Editing a nanobody against a putative ParA protein

The target is a putative ParA protein from Alphaproteobacteria, possibly a single domain of it.

Target sequence: MASVLVVATSKGGTGKTTIAASLAAYWRSDGKRVAMLDTDPNQAATRWFRKGSSYDNVEAQATSDEHAIIGAVQDLSERADIVIVDTAGFGNQSMIYAVGIADLVLIPVMADEASLFEASKMKKVIQSASALTRREIAFRTVLNRVKRATVVRHTERQLEALGLNPVDARIGDRAVFQEASYHGSSPQELAPKATASMEIRRLARELEPALLKT

Starting nanobody, numbered sequentially like the target: QVQLQESGGGLVQPGGSLRLSCAASGFTISSRTMGWFRQAPGKEREFVAASYGLDGSTNYADSVKGRFTISTDNAKNTVYLQMNSLNSGDTAVYYCAAALVEIIGRPVEREFRYWGQGTQVTVSS

Predicted complex (target, then binder):
């Protein structure tokens, strides 16, 4: 039975699709069976996966219909080790349904005040979903598009103080992510030894205890 | 209650044309992948064509490219397969299929949740 990773944010432009696609490529290269559901009406993951053949070995589906999400995840779970769900923004019922079935929610956060506020709102959504489903829904935050080291340490302290469960991994503002998006590829494929690929690998390894029961 | 009903099959001469229809009920065909598959006697069911509901793109098996065209009419909730330049290799039962949602990439049979009962196409002189 597959584990479900939901990549969620309440704010557009936080890099959720980049992280979701990069994790999919990493786990696939690590021998995992990976599936992906794109629930974002912008279809960014859909367009990314269709640009070439790099994701042909990741089973991917798309829907903006919140009533189809649970059934689609169940269907994908029959053939995968990990199902990654790329969600729409805050206030969308699709996101609430996705969070409700998650084994882990990953929240990308940029190092700015607006992103911290929006991550706190996502925590409240996750807490409400936990109460409704009568289970604890685990979540972690990850700093994305990091540029300055001094801002990173301050932001990490803020995430901890807000109870937002930051991971140690950080994702830098790297040109290879833009190149990967343009070609429908991944950092792992384009530059496997580059810093961007090591950052994704560290992130993936940090998430695995919650997703892979070993 | 979900149903797919094919129609338009029959006997046709080599080089001829035929148009299949698939009427869907219990769901809308927009925003999901619709497909046609076929099964010749003694062979496995094979992919023919797909229509992607989200962007209107299509995908075809190599054996039918340039001869077959899949299309949709969302107002009638109907999928079509126009088959031109038919040959004996096209003789099969043709099945309409619907995915639960949109398939990203080349569709495979196991990704389709709903299936019609099929319509026979026979190409014979």

All structures and binding changes described here are computed predictions, not measurements.

The first mutant, E111D/R113I, alters CDR3, where the nanobody's Glu111 lies against the like-charged Glu59 of the target and its Arg113 grazes the target's Gly71 and Asp75. The pair is predicted to be harmless, and the starting design remains the incumbent. Ile113 finds no lasting partner, while Asp111 still holds a negative charge near Glu59, so any repulsion there probably persists.

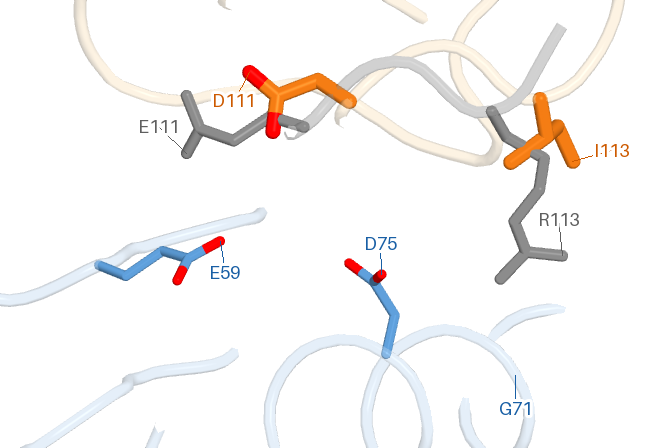
E111D/R113I beside target Glu59, Gly71 and Asp75, with old side chains gray, new ones orange and target residues blue. Here and below, any dashes link polar atoms that lie close in one sampled model; the text counts only contacts that most of the models share.

Y52F/E111S removes the same acid, along with the hydroxyl of CDR2's Tyr52, which brushes target Arg50. The modelled interface improves, and this mutant becomes the incumbent. Phe52 touches Arg50 as lightly as before, but Ser111 hydrogen-bonds to target Glu59, and the nanobody's Leu54 now reaches target Ala62. Trading repulsion for a hydrogen bond is the likelier explanation, although the edits are not tested separately.

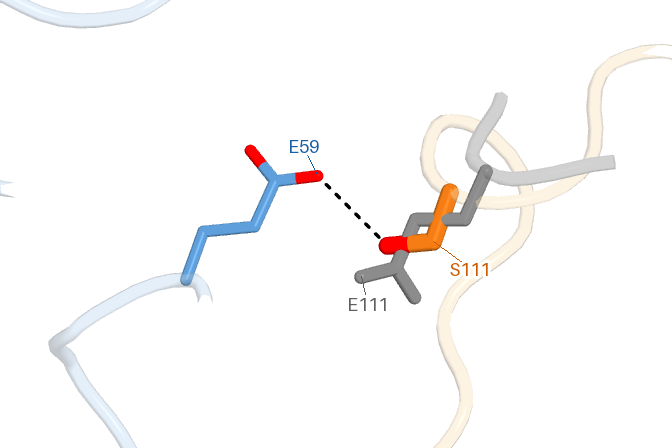
E111S beside target Glu59.

V101G/E102T/S111T changes that serine and two central CDR3 residues. Val101 rests on the target's Gln61, Ala62, Thr63 and Ala72, while Glu102 lies against Ala62 and forms a main-chain hydrogen bond with it. The mutant scores far below the incumbent and yields no reliable binding geometry. Glycine would remove the valine's packing and loosen the loop, but either threonine could share the blame.

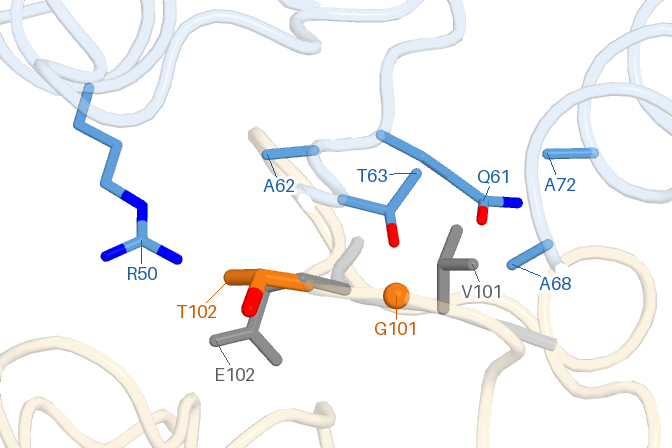
V101G/E102T with target Arg50, Gln61, Ala62, Thr63, Ala68 and Ala72.

L100R/E102N replaces Glu102 and the nearby Leu100, which leans on Asp75 in a target helix. Predicted affinity hardly moves, and the incumbent stays. Arg100 forms a salt bridge with Asp75 and a hydrogen bond to the backbone of target Gly71, while Asn102 keeps the main-chain bond to Ala62. The added polar contacts may only repay the cost of stripping water from charged groups, or offset Leu54's lost contact with Ala62.

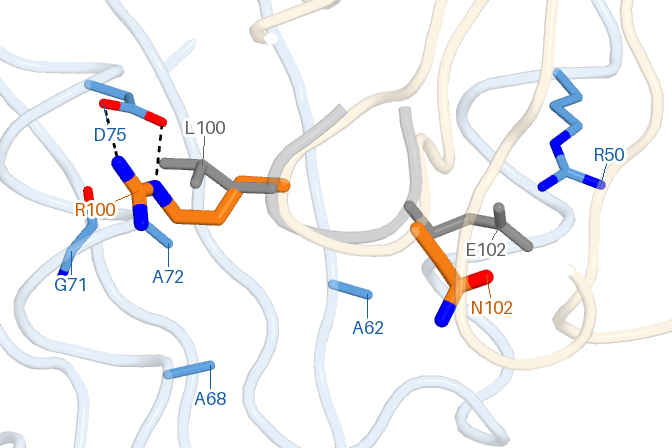
L100R/E102N with target Arg50, Ala62, Ala68, Gly71, Ala72 and Asp75.

L100M/R113S edits two residues that meet target Asp75, Leu100 by packing and Arg113, in this incumbent, through a salt bridge. The change is expected to reduce affinity sharply, and the nanobody cannot be placed with confidence. Methionine is a mild substitute for leucine, so suspicion falls on the lost arginine. Its earlier removal cost nothing apparent, but that was in a design without the salt bridge.

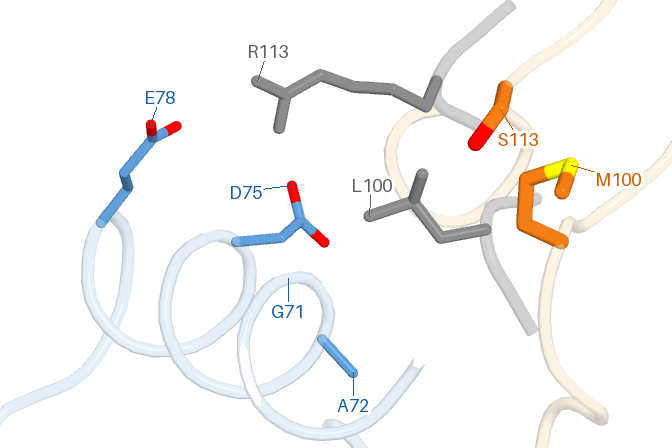
L100M/R113S with target Gly71, Ala72, Asp75 and Glu78.

In D55H/I104P, CDR2 gives up Asp55, the salt-bridge partner of target Arg50. CDR3 gives up Ile104, which nestles among the target's Thr46, Phe49, Ala60, Gln61 and Ala62 and hydrogen-bonds to Ala60, backbone to backbone. The modelled interface deteriorates. His55 has no consistent contact, and Pro104 loses both Phe49 and the Ala60 bond, though its backbone bonds to Arg50. Proline has no amide hydrogen to donate, which may make it a poor partner for a target strand.

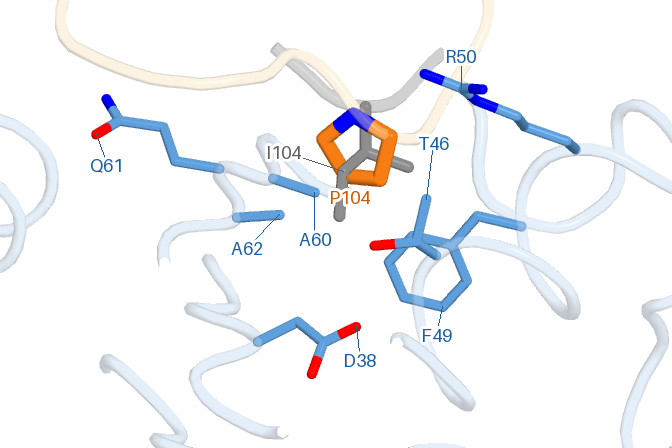
I104P with target Asp38, Thr46, Phe49, Arg50, Ala60, Gln61 and Ala62.

L54Y/E102L replaces two nanobody residues that lie against target Ala62. This mutant is expected to be a weaker binder than the incumbent. Leu102 reproduces the glutamate's contacts, whereas Tyr54 leaves Ala62 to lie against target Arg50 and hydrogen-bond with it. The backbone of the nanobody's Ile103 loses its bond to that arginine, although its Ser57 gains one. The ring may disturb this area, but the contacts give no clear cause.

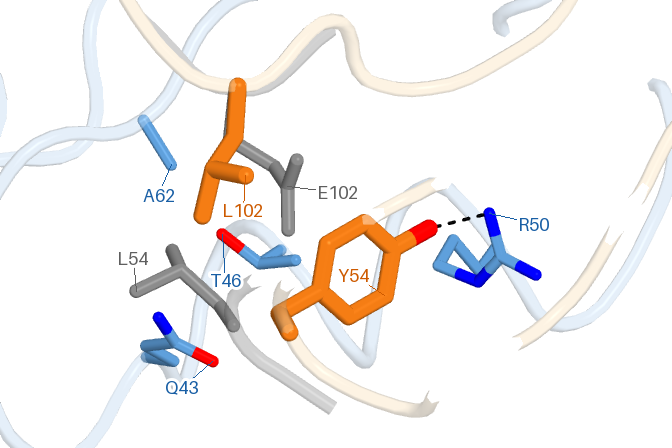
L54Y/E102L with target Gln43, Thr46, Arg50 and Ala62.

L54Q/V101Y/E102L revisits those positions and also replaces Val101, seated between the target's Gln61–Thr63 stretch and helical Ala72. The combination is predicted to be very harmful, leaving no dependable model of the complex. Leu102 was compatible with a defined complex in the previous mutant, which points toward the other edits. Tyrosine may be too large for the valine's space, and glutamine sacrifices a nonpolar side chain.

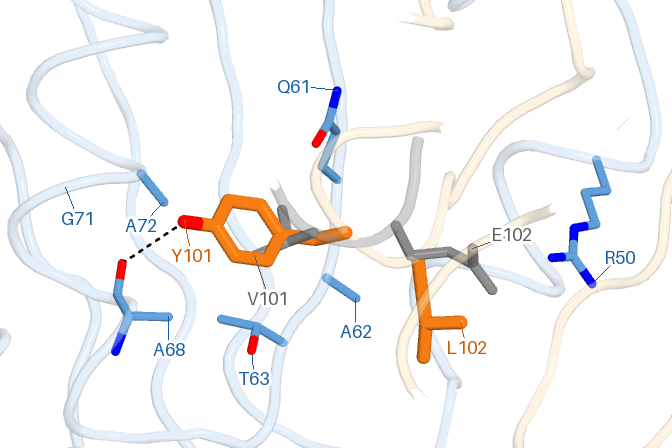
V101Y/E102L with target Arg50, Gln61, Ala62, Thr63, Ala68, Gly71 and Ala72.

D55Q/E102Y removes two nanobody acids, one paired with target Arg50 and the other lying along target Ala62. It scores level with the incumbent and is not retained. Gln55 hydrogen-bonds to Arg50, suggesting that a neutral partner can stand in for the salt bridge. Tyr102 preserves the packing and main-chain bond at Ala62, an interaction apparently open to quite different side chains.

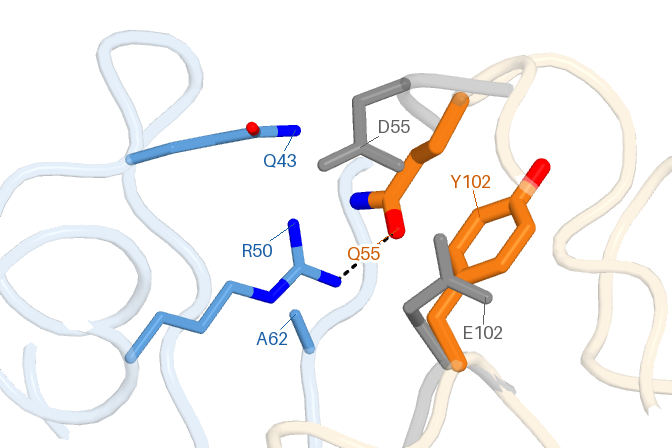
D55Q/E102Y with target Gln43, Arg50 and Ala62.

E102I/R110P/S111P changes Glu102 at target Ala62, Arg110, which rests on target Arg79, and Ser111, the hydrogen-bond partner of target Glu59. A much weaker binder is expected, and no trustworthy arrangement emerges. Consecutive prolines restrict the backbone and remove the serine hydroxyl, so they could well distort CDR3. A contribution from isoleucine cannot be excluded.

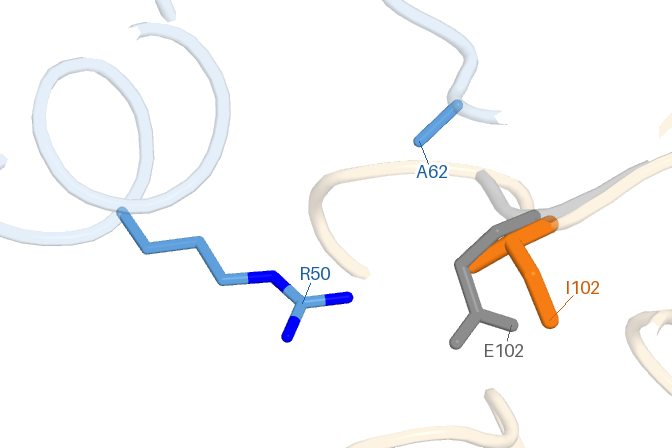
E102I with target Arg50 and Ala62.

V101T/R113P puts a hydroxyl in place of a methyl on Val101, beside target Ala62 and Ala72, and removes the arginine paired with target Asp75. The edits are expected to reduce affinity. Thr101 hydrogen-bonds to target Gln61 but no longer packs on either alanine, and Pro113 makes no persistent contact. Threonine is close to valine in shape, so polarity may be unwelcome here, although the missing salt bridge could also explain the decline.

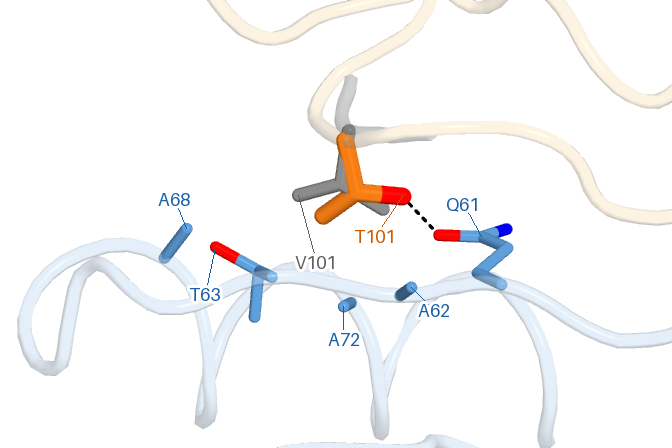
V101T with target Gln61, Ala62, Thr63, Ala68 and Ala72.

I104R/R110K introduces a charge at Ile104, between target Phe49 and the Ala60–Ala62 strand, and shortens the residue resting on target Arg79. The result is predicted to be harmless but no gain, so the incumbent stands. Arg104 keeps most of the packing and the Ala60 bond, and reaches a salt bridge with target Asp38, while Lys110 merely grazes target Glu59. Arginine's hydrocarbon stem probably substitutes for isoleucine while its tip finds an opposite charge.

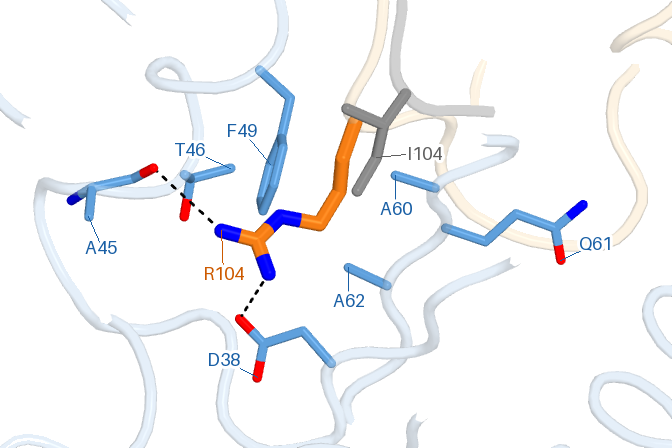
I104R with target Asp38, Ala45, Thr46, Phe49, Ala60, Gln61 and Ala62.

L54I/G105V alters Leu54, against target Ala62, and CDR3's Gly105, which has only slight contact with target Arg50. The pair is expected to enhance affinity and is carried forward in a new incumbent. Ile54 settles on the target's Gln43 and Thr46, and Val105 covers its Phe49, Tyr55 and Asp56. Burying aromatic surface that glycine could not reach is an attractive explanation, though the repositioned side chain at 54 may also help.

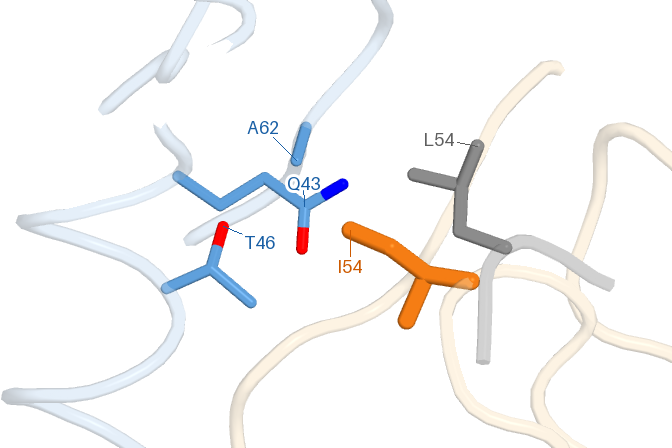
L54I with target Gln43, Thr46 and Ala62.

S31T/G53S/E102H combines edits to Ser31 in CDR1 and Gly53 in CDR2, neither in steady contact with the target, with replacement of Glu102 at target Ala62. The mutant scores above the incumbent and succeeds it. Thr31 and Ser53 remain without regular partners, and His102 makes the same contacts as glutamate. The contacts do not account for the gain, which could involve loop conformation or overall charge.

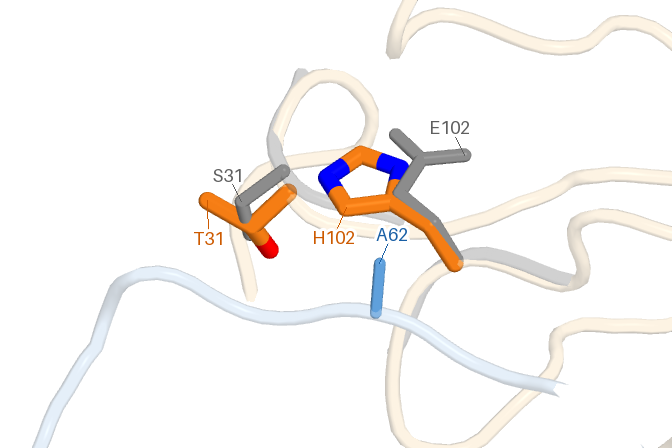
S31T/E102H, with target Ala62 drawn.

I104D/R113Q replaces Ile104, which now also touches target Arg50, and Arg113, which bridges to target Asp75 while lying near the like-charged Arg79. The modelled interface deteriorates severely, with no credible placement of the nanobody. Unlike arginine, aspartate offers little hydrocarbon for packing at 104 and would bring negative charge toward target Asp38. Glutamine also forfeits the salt bridge, so both edits are plausible causes.

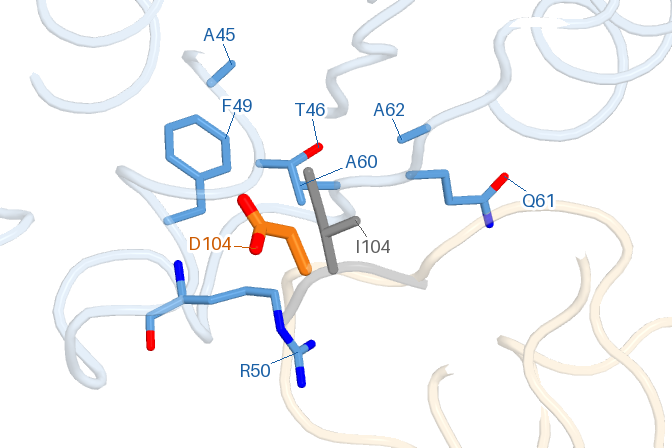
I104D, laid onto the incumbent's pose, with target Ala45, Thr46, Phe49, Arg50, Ala60, Gln61 and Ala62.

I103D/R113N again removes that arginine and changes Ile103, which only skims the target's Arg50, Ala60 and Gln61. The mutant scores far below the incumbent, and the nanobody shifts on the target. Asp103 forms a salt bridge with Arg50, but the nanobody's Phe52, Asp55 and Ser57 lose their interactions with it. Asn113 retains only a hydrogen bond to target Asp75. The new acid may compete with CDR2 for Arg50, displacing more than it adds.

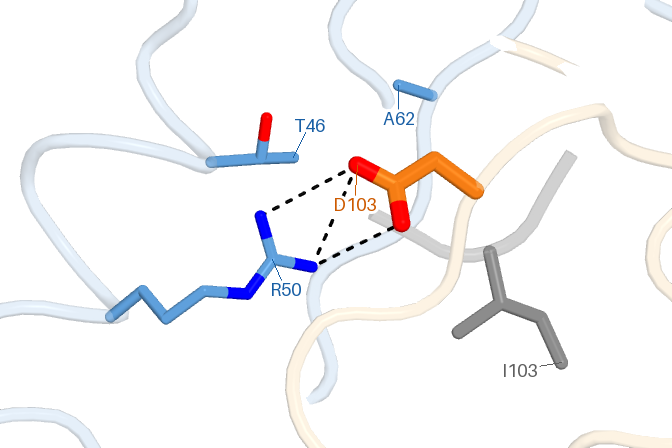
I103D, with the incumbent laid onto the new pose, beside target Thr46, Arg50 and Ala62.

The best design is therefore S31T/Y52F/G53S/L54I/E102H/G105V/E111S, which has a confidently modelled interface and is expected to be a much stronger binder than the starting nanobody.

Final sequence: QVQLQESGGGLVQPGGSLRLSCAASGFTISTRTMGWFRQAPGKEREFVAASFSIDGSTNYADSVKGRFTISTDNAKNTVYLQMNSLNSGDTAVYYCAAALVHIIVRPVERSFRYWGQGTQVTVSS

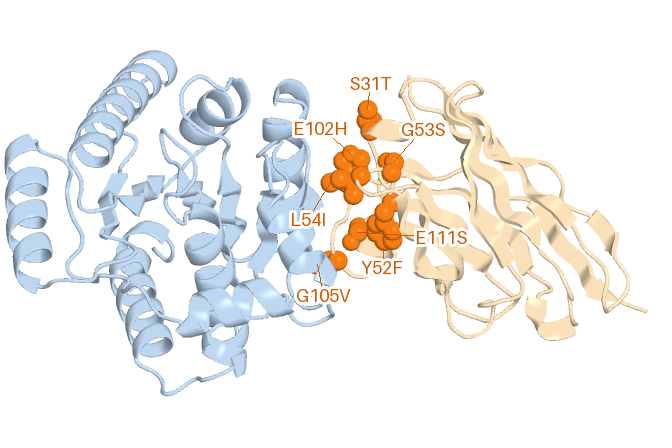
The final complex, with the target pale blue, the nanobody pale orange and side chains differing from the start as orange spheres.

The predictions favor a CDR3 that lies along the target's Ala60–Ala62 strand, held by main-chain hydrogen bonds from positions 102 and 104. Position 102 accepts varied side chains, with histidine in the best design. Position 101 appears to need a compact nonpolar residue such as valine, and 104 needs enough hydrocarbon to pack against target Phe49, as isoleucine and arginine both provide. Valine at 105 and isoleucine at 54 extend the packing toward target Tyr55 and Thr46, respectively.

Around this core, the predictions favor aspartate or glutamine at 55 for target Arg50, serine rather than an acid at 111 for target Glu59, and arginine at 113 for target Asp75, which leucine or arginine at 100 also meets. They disfavor glycine, tyrosine or threonine at 101, tyrosine or glutamine at 54, aspartate at 103 or 104, prolines at the CDR3 positions tried, and loss of Arg113 once its salt bridge has formed. Since every mutant combines edits, these preferences are inferences from the series as a whole.